Fitting a nanobody to a DUF7661 domain-containing protein

The surface this nanobody covers is a helical stretch and an adjoining loop, where acidic side chains mix with aromatic and aliphatic ones. It belongs to a DUF7661 domain-containing protein from Gammaproteobacteria.

Target sequence, possibly one domain of the protein: MKFDIFGKKILEVTRQGNEWQACYCGTGGVKRKAEDIRIPAGINEAELEDYIADIFHEWANAEHPHIIRLS

Starting nanobody: QVQLVESGGGLVQAGDSLRVSCAGSGFTFSFYTMGWFRQAPGKEREFVASILGDRWPDYADSVRGRFTISRDNAESMMYLQMNSLKPEDTAVYYCAAQESYSGGLFREDKIDYWGQGTQVTVSS

All structures and changes in binding here are computed, not measured. Numbering runs sequentially along each chain and follows no antibody scheme. Each candidate is made from, and compared with, the parent sequence, meaning the best design so far.

The binder's Trp56, in CDR2, rests against target Ile43, Glu47, Asp50 and Tyr51 and hydrogen-bonds to Asp54. Its Ser100, in CDR3, has no consistent partner. Does predicted binding survive Trp56→Val + Ser100→Asn intact?

No, it is predicted to weaken. The candidate cannot be placed reliably on the target, so its contacts are unknown. Losing the broad indole ring is the likelier cause, though the two mutations are not separated.

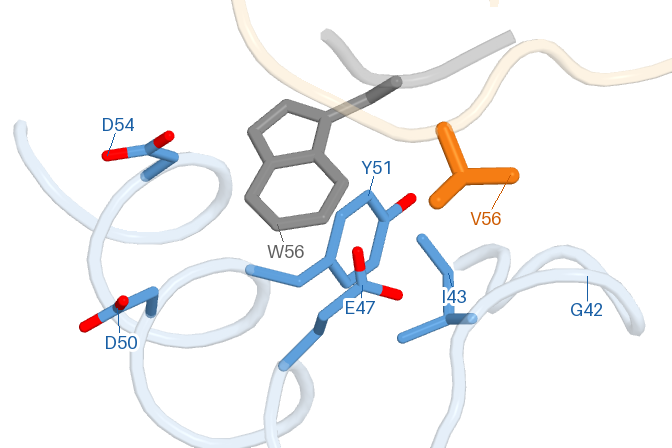
Trp56→Val laid onto the parent's pose, with the old side chain gray, the new one orange, and target residues including Ile43, Tyr51 and Asp54 blue. In every panel, a dashed line is a polar contact in that particular model; the text follows the consensus of the predictions, so the two can differ.

Gly103, in the binder's CDR3, makes a backbone-to-backbone hydrogen bond with target Arg38. Would you rate Gly103→Ala as positive, negative or null for predicted affinity?

The prediction is null, and the parent sequence stays. Alanine only grazes target Asp36 and Ile37, so a methyl group probably adds too little to matter.

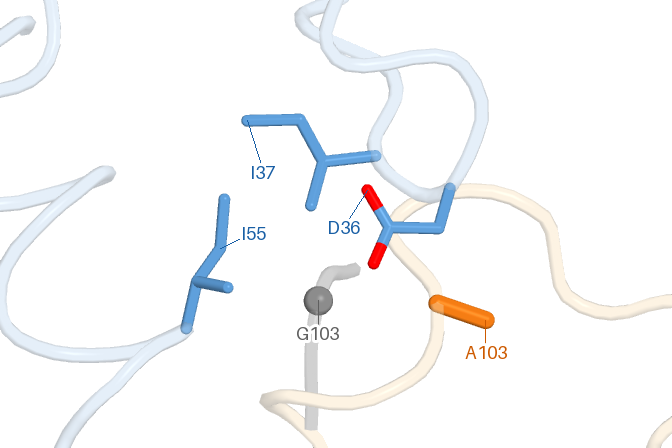
Gly103→Ala beside target Asp36, Ile37 and Ile55.

The binder's Asp58, in CDR2, forms a salt bridge with target Arg38 and lies against Pro40. Its Gly104, in CDR3, brushes target Arg38, Tyr51 and Ile55. Would you expect Asp58→Leu + Gly104→Lys to destabilise the complex?

Yes, the complex is predicted to be less stable, and no dependable pose emerges. Removing a negative charge and adding a positive one near target Arg38 may be unfavorable, or lysine may not fit where glycine sat.

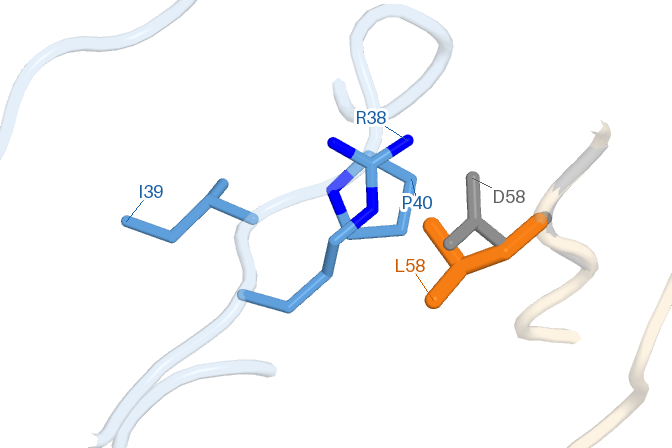
Asp58→Leu overlaid on the parent's pose, with target Arg38, Ile39 and Pro40.

Leucine can offer a hydrophobic side chain where the binder's Trp56 meets target Ile43, Tyr51 and their neighbors. Does Trp56→Leu compromise modelled binding relative to the parent sequence?

Yes, modelled binding suffers, and the binder's placement becomes uncertain. This single mutation shows that tryptophan itself matters, presumably because leucine has neither its flat surface nor its hydrogen-bond donor for target Asp54.

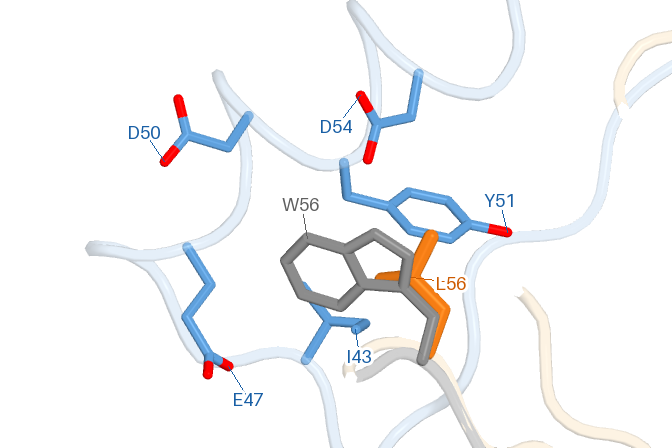
Trp56→Leu overlaid on the parent's pose, among target Ile43, Glu47, Asp50, Tyr51 and Asp54.

In CDR2, the binder's Arg55 forms a salt bridge with target Asp54, which also accepts the hydrogen bond from binder Trp56. Can the Arg55→Leu + Trp56→Val candidate be expected to out-bind the parent sequence?

No, it is predicted to fall short, with no trustworthy pose. Both polar links to target Asp54 are removed, but losing tryptophan could be explanation enough, so arginine's share is unknown.

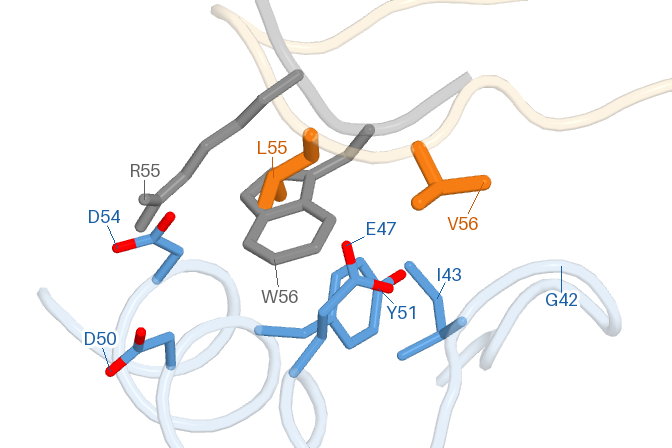
Arg55→Leu + Trp56→Val overlaid on the parent's pose, near target Asp50, Tyr51 and Asp54.

In CDR3, the binder's Ser102 has no lasting contact, while its Gly103 bonds to the backbone of target Arg38. Does computed binding survive Ser102→Asp + Gly103→Ile intact?

Yes, it is computed to be about the same, and neither mutation is kept. Aspartate finds no partner. Isoleucine lies against target Ile37, Ile55 and Phe56, but the backbone bond is gone, so gain and loss may cancel.

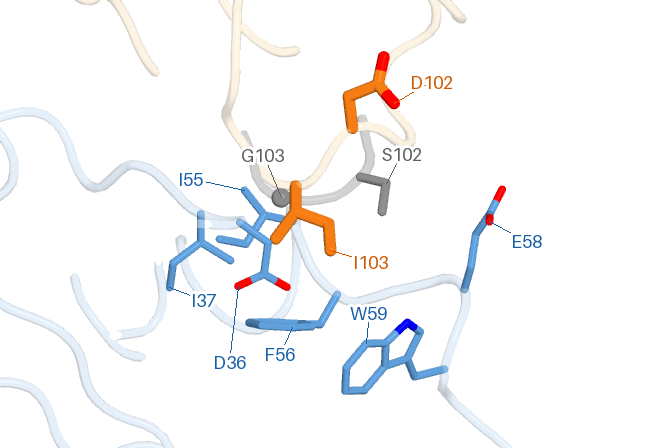
Ser102→Asp + Gly103→Ile with target residues including Ile37, Ile55 and Phe56.

The binder's Asp58 pairs with target Arg38 and touches Pro40, and asparagine has a similar shape without the charge. Is Asp58→Asn positive, negative or null for predicted affinity?

Null, by the prediction, so aspartate stays. Asparagine holds no steady contact with the target, which suggests that the salt bridge contributes little overall.

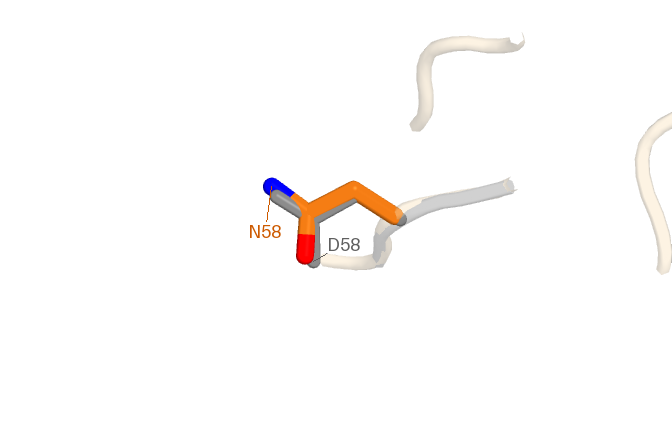
Asp58→Asn with the old binder laid onto the new pose and no target residue near enough to draw.

Leu105, in the binder's CDR3, sits against target Asp36. Would you expect Leu105→His to destabilise the complex?

No, predicted stability stays about the same, and the parent sequence stands. Histidine contacts target Ile37 and Arg38 and hydrogen-bonds to the Ile37 backbone, while binder Tyr101 gains contact with target Asp54. These added contacts do not explain the tie.

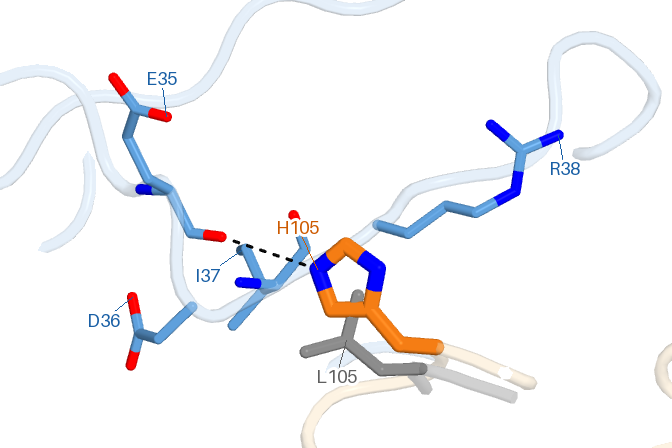
Leu105→His beside target Glu35, Asp36, Ile37 and Arg38.

The binder's Gly103 holds target Arg38 through the backbone alone. Can the Gly103→Met candidate out-bind the parent sequence in the prediction?

No, it is predicted to tie and is set aside. Methionine keeps the backbone bond and reaches target Asp36, Ile37, Phe56 and Trp59. A long side chain appears to fit, though the cost of ordering it may offset the packing.

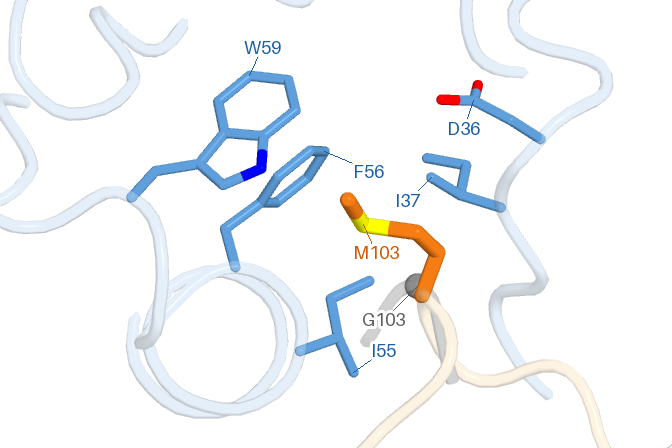
Gly103→Met among target Asp36, Ile37, Ile55, Phe56 and Trp59.

The binder's Leu105 has target Asp36 as its packing partner. Does Leu105→Tyr compromise predicted binding?

No, it is a predicted improvement, and Tyr105 enters the parent sequence. Tyrosine lies against target Arg38. Aromatic rings pair well with arginine's flat, charged end, and this larger ring may do so better than histidine, which also reaches that residue.

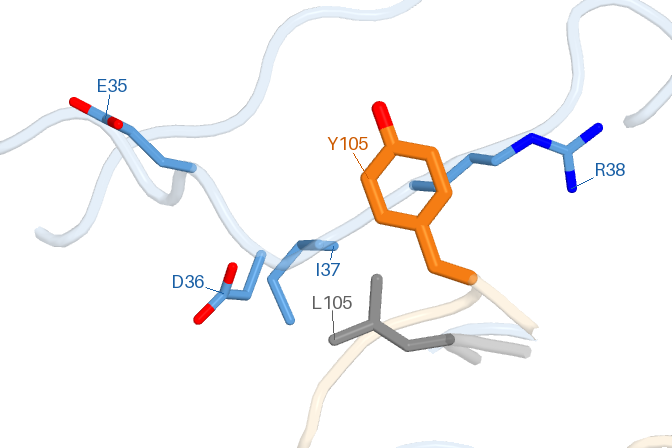
Leu105→Tyr beside target Glu35, Asp36, Ile37 and Arg38.

In this parent sequence, Tyr101 of CDR3 touches target Phe56 and shares a backbone hydrogen bond with Ile55. Binder Gly103 skims target Asp36, Ile37 and Arg38. Does modelled binding survive Tyr101→Arg + Gly103→Tyr intact?

No, modelled binding weakens. Arginine forms a salt bridge with target Asp36 and meets Ile55, Phe56 and Trp59, while the new tyrosine lies against target Glu35 and Asp36. The lost backbone bond to target Ile55 may outweigh these gains, but neither mutation can be blamed alone.

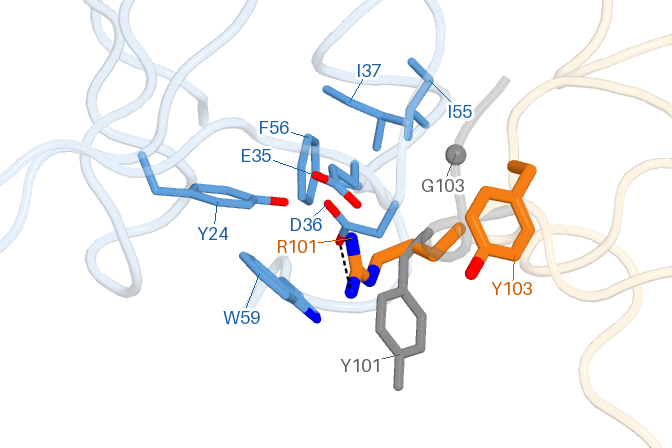
Tyr101→Arg + Gly103→Tyr with target residues including Glu35, Asp36, Ile55, Phe56 and Trp59.

The binder's Trp56 now covers target Ile43, Glu47, Asp50, Tyr51 and Asp54, still hydrogen-bonding to the last. Would you expect Trp56→Asn to destabilise the complex?

Yes, the predicted destabilisation is large, and no reliable pose is found. Asparagine can donate a hydrogen bond, but it is probably too small and polar to replace the indole's packing.

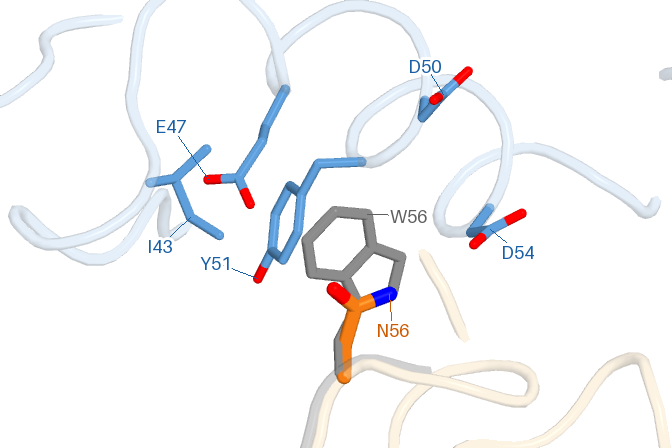
Trp56→Asn overlaid on the parent's pose, among target Ile43, Glu47, Asp50, Tyr51 and Asp54.

The binder's Gly103 makes only glancing contact with target Asp36, Ile37 and Arg38. Is Gly103→Gln positive, negative or null for computed affinity?

The computed effect is negative, with no pose firm enough to explain it. A neutral amide may give up water here without finding a partner, although the hydrophobic replacements that tie belong to a different parent sequence.

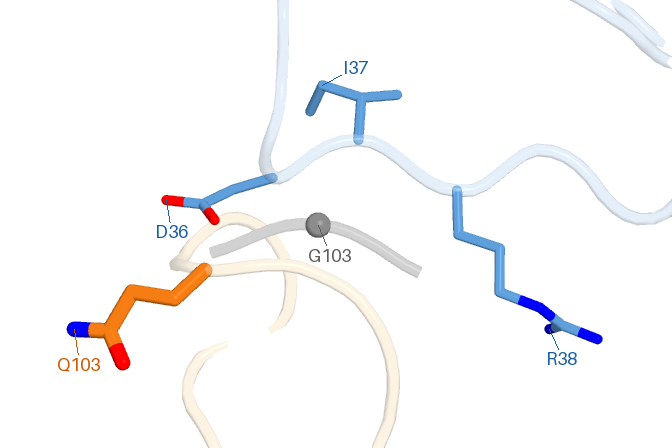
Gly103→Gln overlaid on the parent's pose, near target Asp36, Ile37 and Arg38.

The binder's Ser102 just reaches target Asp36, and its Gly103 lightly touches the same loop. Would you expect Ser102→Leu + Gly103→Arg to destabilise the complex?

No, the complex is predicted to be stabilised, and both mutations are carried forward. Arginine lies along target Asp36, Ile37, Phe56 and Trp59, hydrogen-bonds to the backbones of Arg38 and Ile55, and forms a salt bridge with Glu58. Leucine only grazes target Asp36. Among other shifts, binder Tyr101 gains target His57, binder Phe31 loses target His57 and Glu58, and binder Leu52 loses target Tyr51. Arginine's long stem and charged tip plausibly drive the gain, though it is not tested alone.

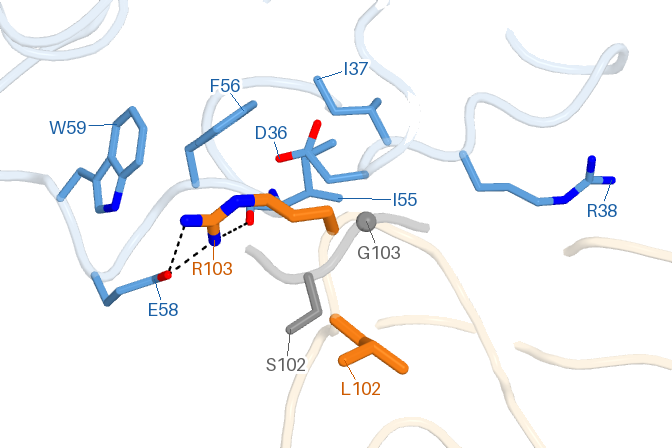
Ser102→Leu + Gly103→Arg with target residues including Asp36, Arg38, Ile55, Phe56 and Glu58.

Neither Gly53 in the binder's CDR2 nor Ser100 in its CDR3 touches the target consistently. Can the Gly53→Lys + Ser100→Asn candidate be expected to out-bind the parent sequence?

Yes, by a large predicted margin, and it becomes the parent sequence. Lysine rests against target Asp54 and forms a salt bridge with it, while binder Arg55 gives up that bridge and settles against target Asp50. Asparagine has no steady partner. Fuller pairing with the acidic helix is the likely reason, though the two mutations' effects are not separated.

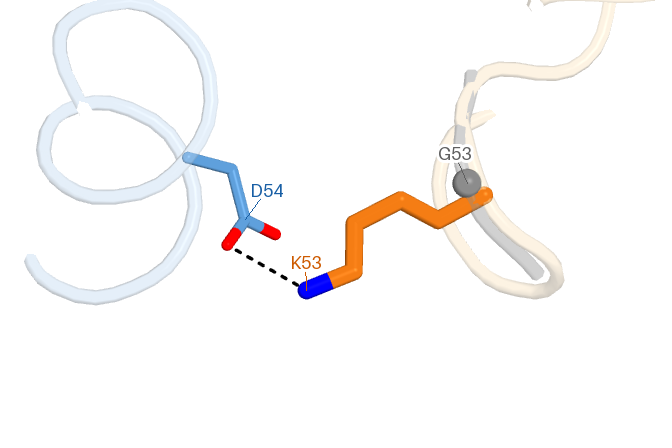
Gly53→Lys beside target Asp54.

The binder's Tyr105 now lies across target Asp36, Ile37 and Arg38 and hydrogen-bonds to the backbones of Glu35 and Ile37. Does Tyr105→Leu compromise predicted binding?

Yes, predicted binding drops, so tyrosine stays. Leucine still touches target Asp36 and Arg38, and binder Arg103 picks up contact with target Trp59, but tyrosine's hydrogen bonds vanish. Its ring and hydroxyl probably both help to hold this loop.

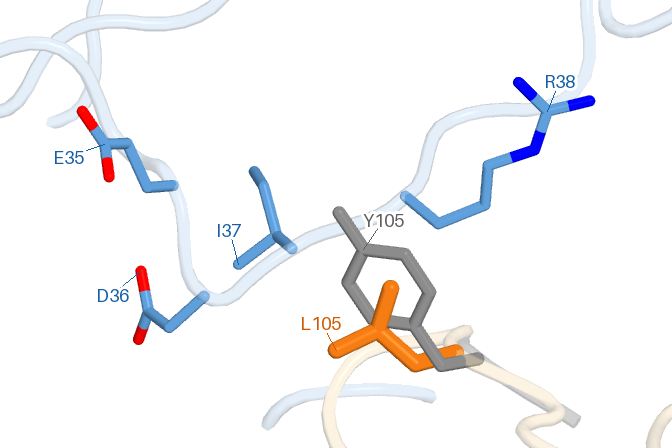
Tyr105→Leu beside target Glu35, Asp36, Ile37 and Arg38.

The binder's Phe31, in CDR1, now has no regular contact. Its Arg103 touches target Asp36, Ile37 and Phe56, bonds to the Arg38 and Ile55 backbones, and pairs with Glu58. Does computed binding survive Phe31→Ala + Arg103→Tyr intact?

No, computed binding weakens greatly. Tyrosine keeps the backbone bond to target Arg38, contacts Ile37, Phe56 and Trp59, and hydrogen-bonds to Trp59. However, the links to target Glu58 and Ile55 disappear, and binder Tyr101 loses target Asp54. Arginine's polar contacts are probably the main loss, though Phe31 could help shape the binder's loops.

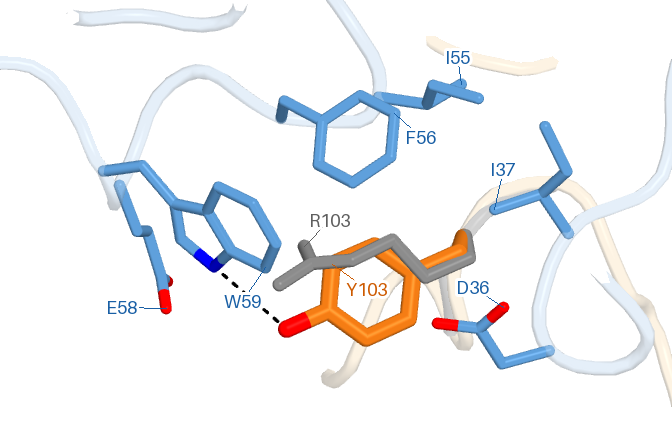
Arg103→Tyr with target residues including Ile37, Ile55, Phe56, Glu58 and Trp59.

The best design overall carries Gly53→Lys + Ser100→Asn + Ser102→Leu + Gly103→Arg + Leu105→Tyr. It is predicted to bind far better than the starting nanobody, with a confidently modelled interface.

Its sequence: QVQLVESGGGLVQAGDSLRVSCAGSGFTFSFYTMGWFRQAPGKEREFVASILKDRWPDYADSVRGRFTISRDNAESMMYLQMNSLKPEDTAVYYCAAQENYLRGYFREDKIDYWGQGTQVTVSS

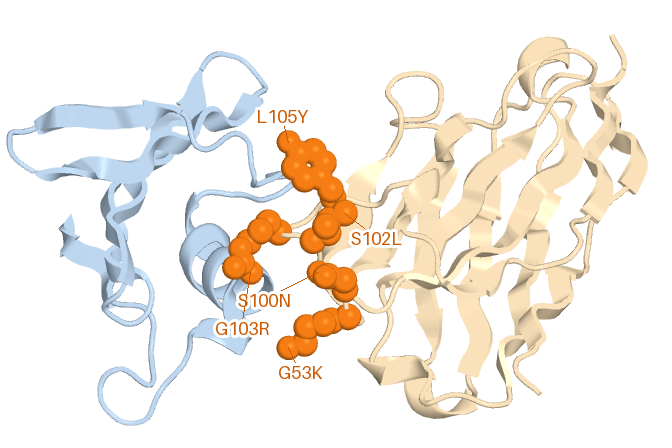
The whole final complex, with the target pale blue, the binder pale orange, and side chains that differ from the start as orange spheres.

Against the target's helical stretch, the predictions favor a large aromatic residue with positive charges beside it. Binder Trp56 spans the patch around target Ile43 and Tyr51 and bonds to Asp54, while binder Lys53 and Arg55 form salt bridges with target Asp54 and Asp50, respectively.

In CDR3, they favor side chains that combine packing with polar bonds: Tyr105 along the target loop from Glu35 to Arg38, and Arg103 reaching past target Phe56 to Glu58. Binder Tyr101 adds packing against target Asp54 and His57. Single mutations support the binder's Trp56 and Tyr105, whereas the case for Lys53 and Arg103 rests on paired mutations and their contacts.

The predictions argue against shrinking binder Trp56, returning position 105 to leucine, or placing glutamine at 103. Less certainly, they disfavor tyrosine at 103 and the pairing of Leu58 with Lys104. Hydrophobic packing alone at 103 brings no predicted gain, and the charge of binder Asp58 appears dispensable in the starting design.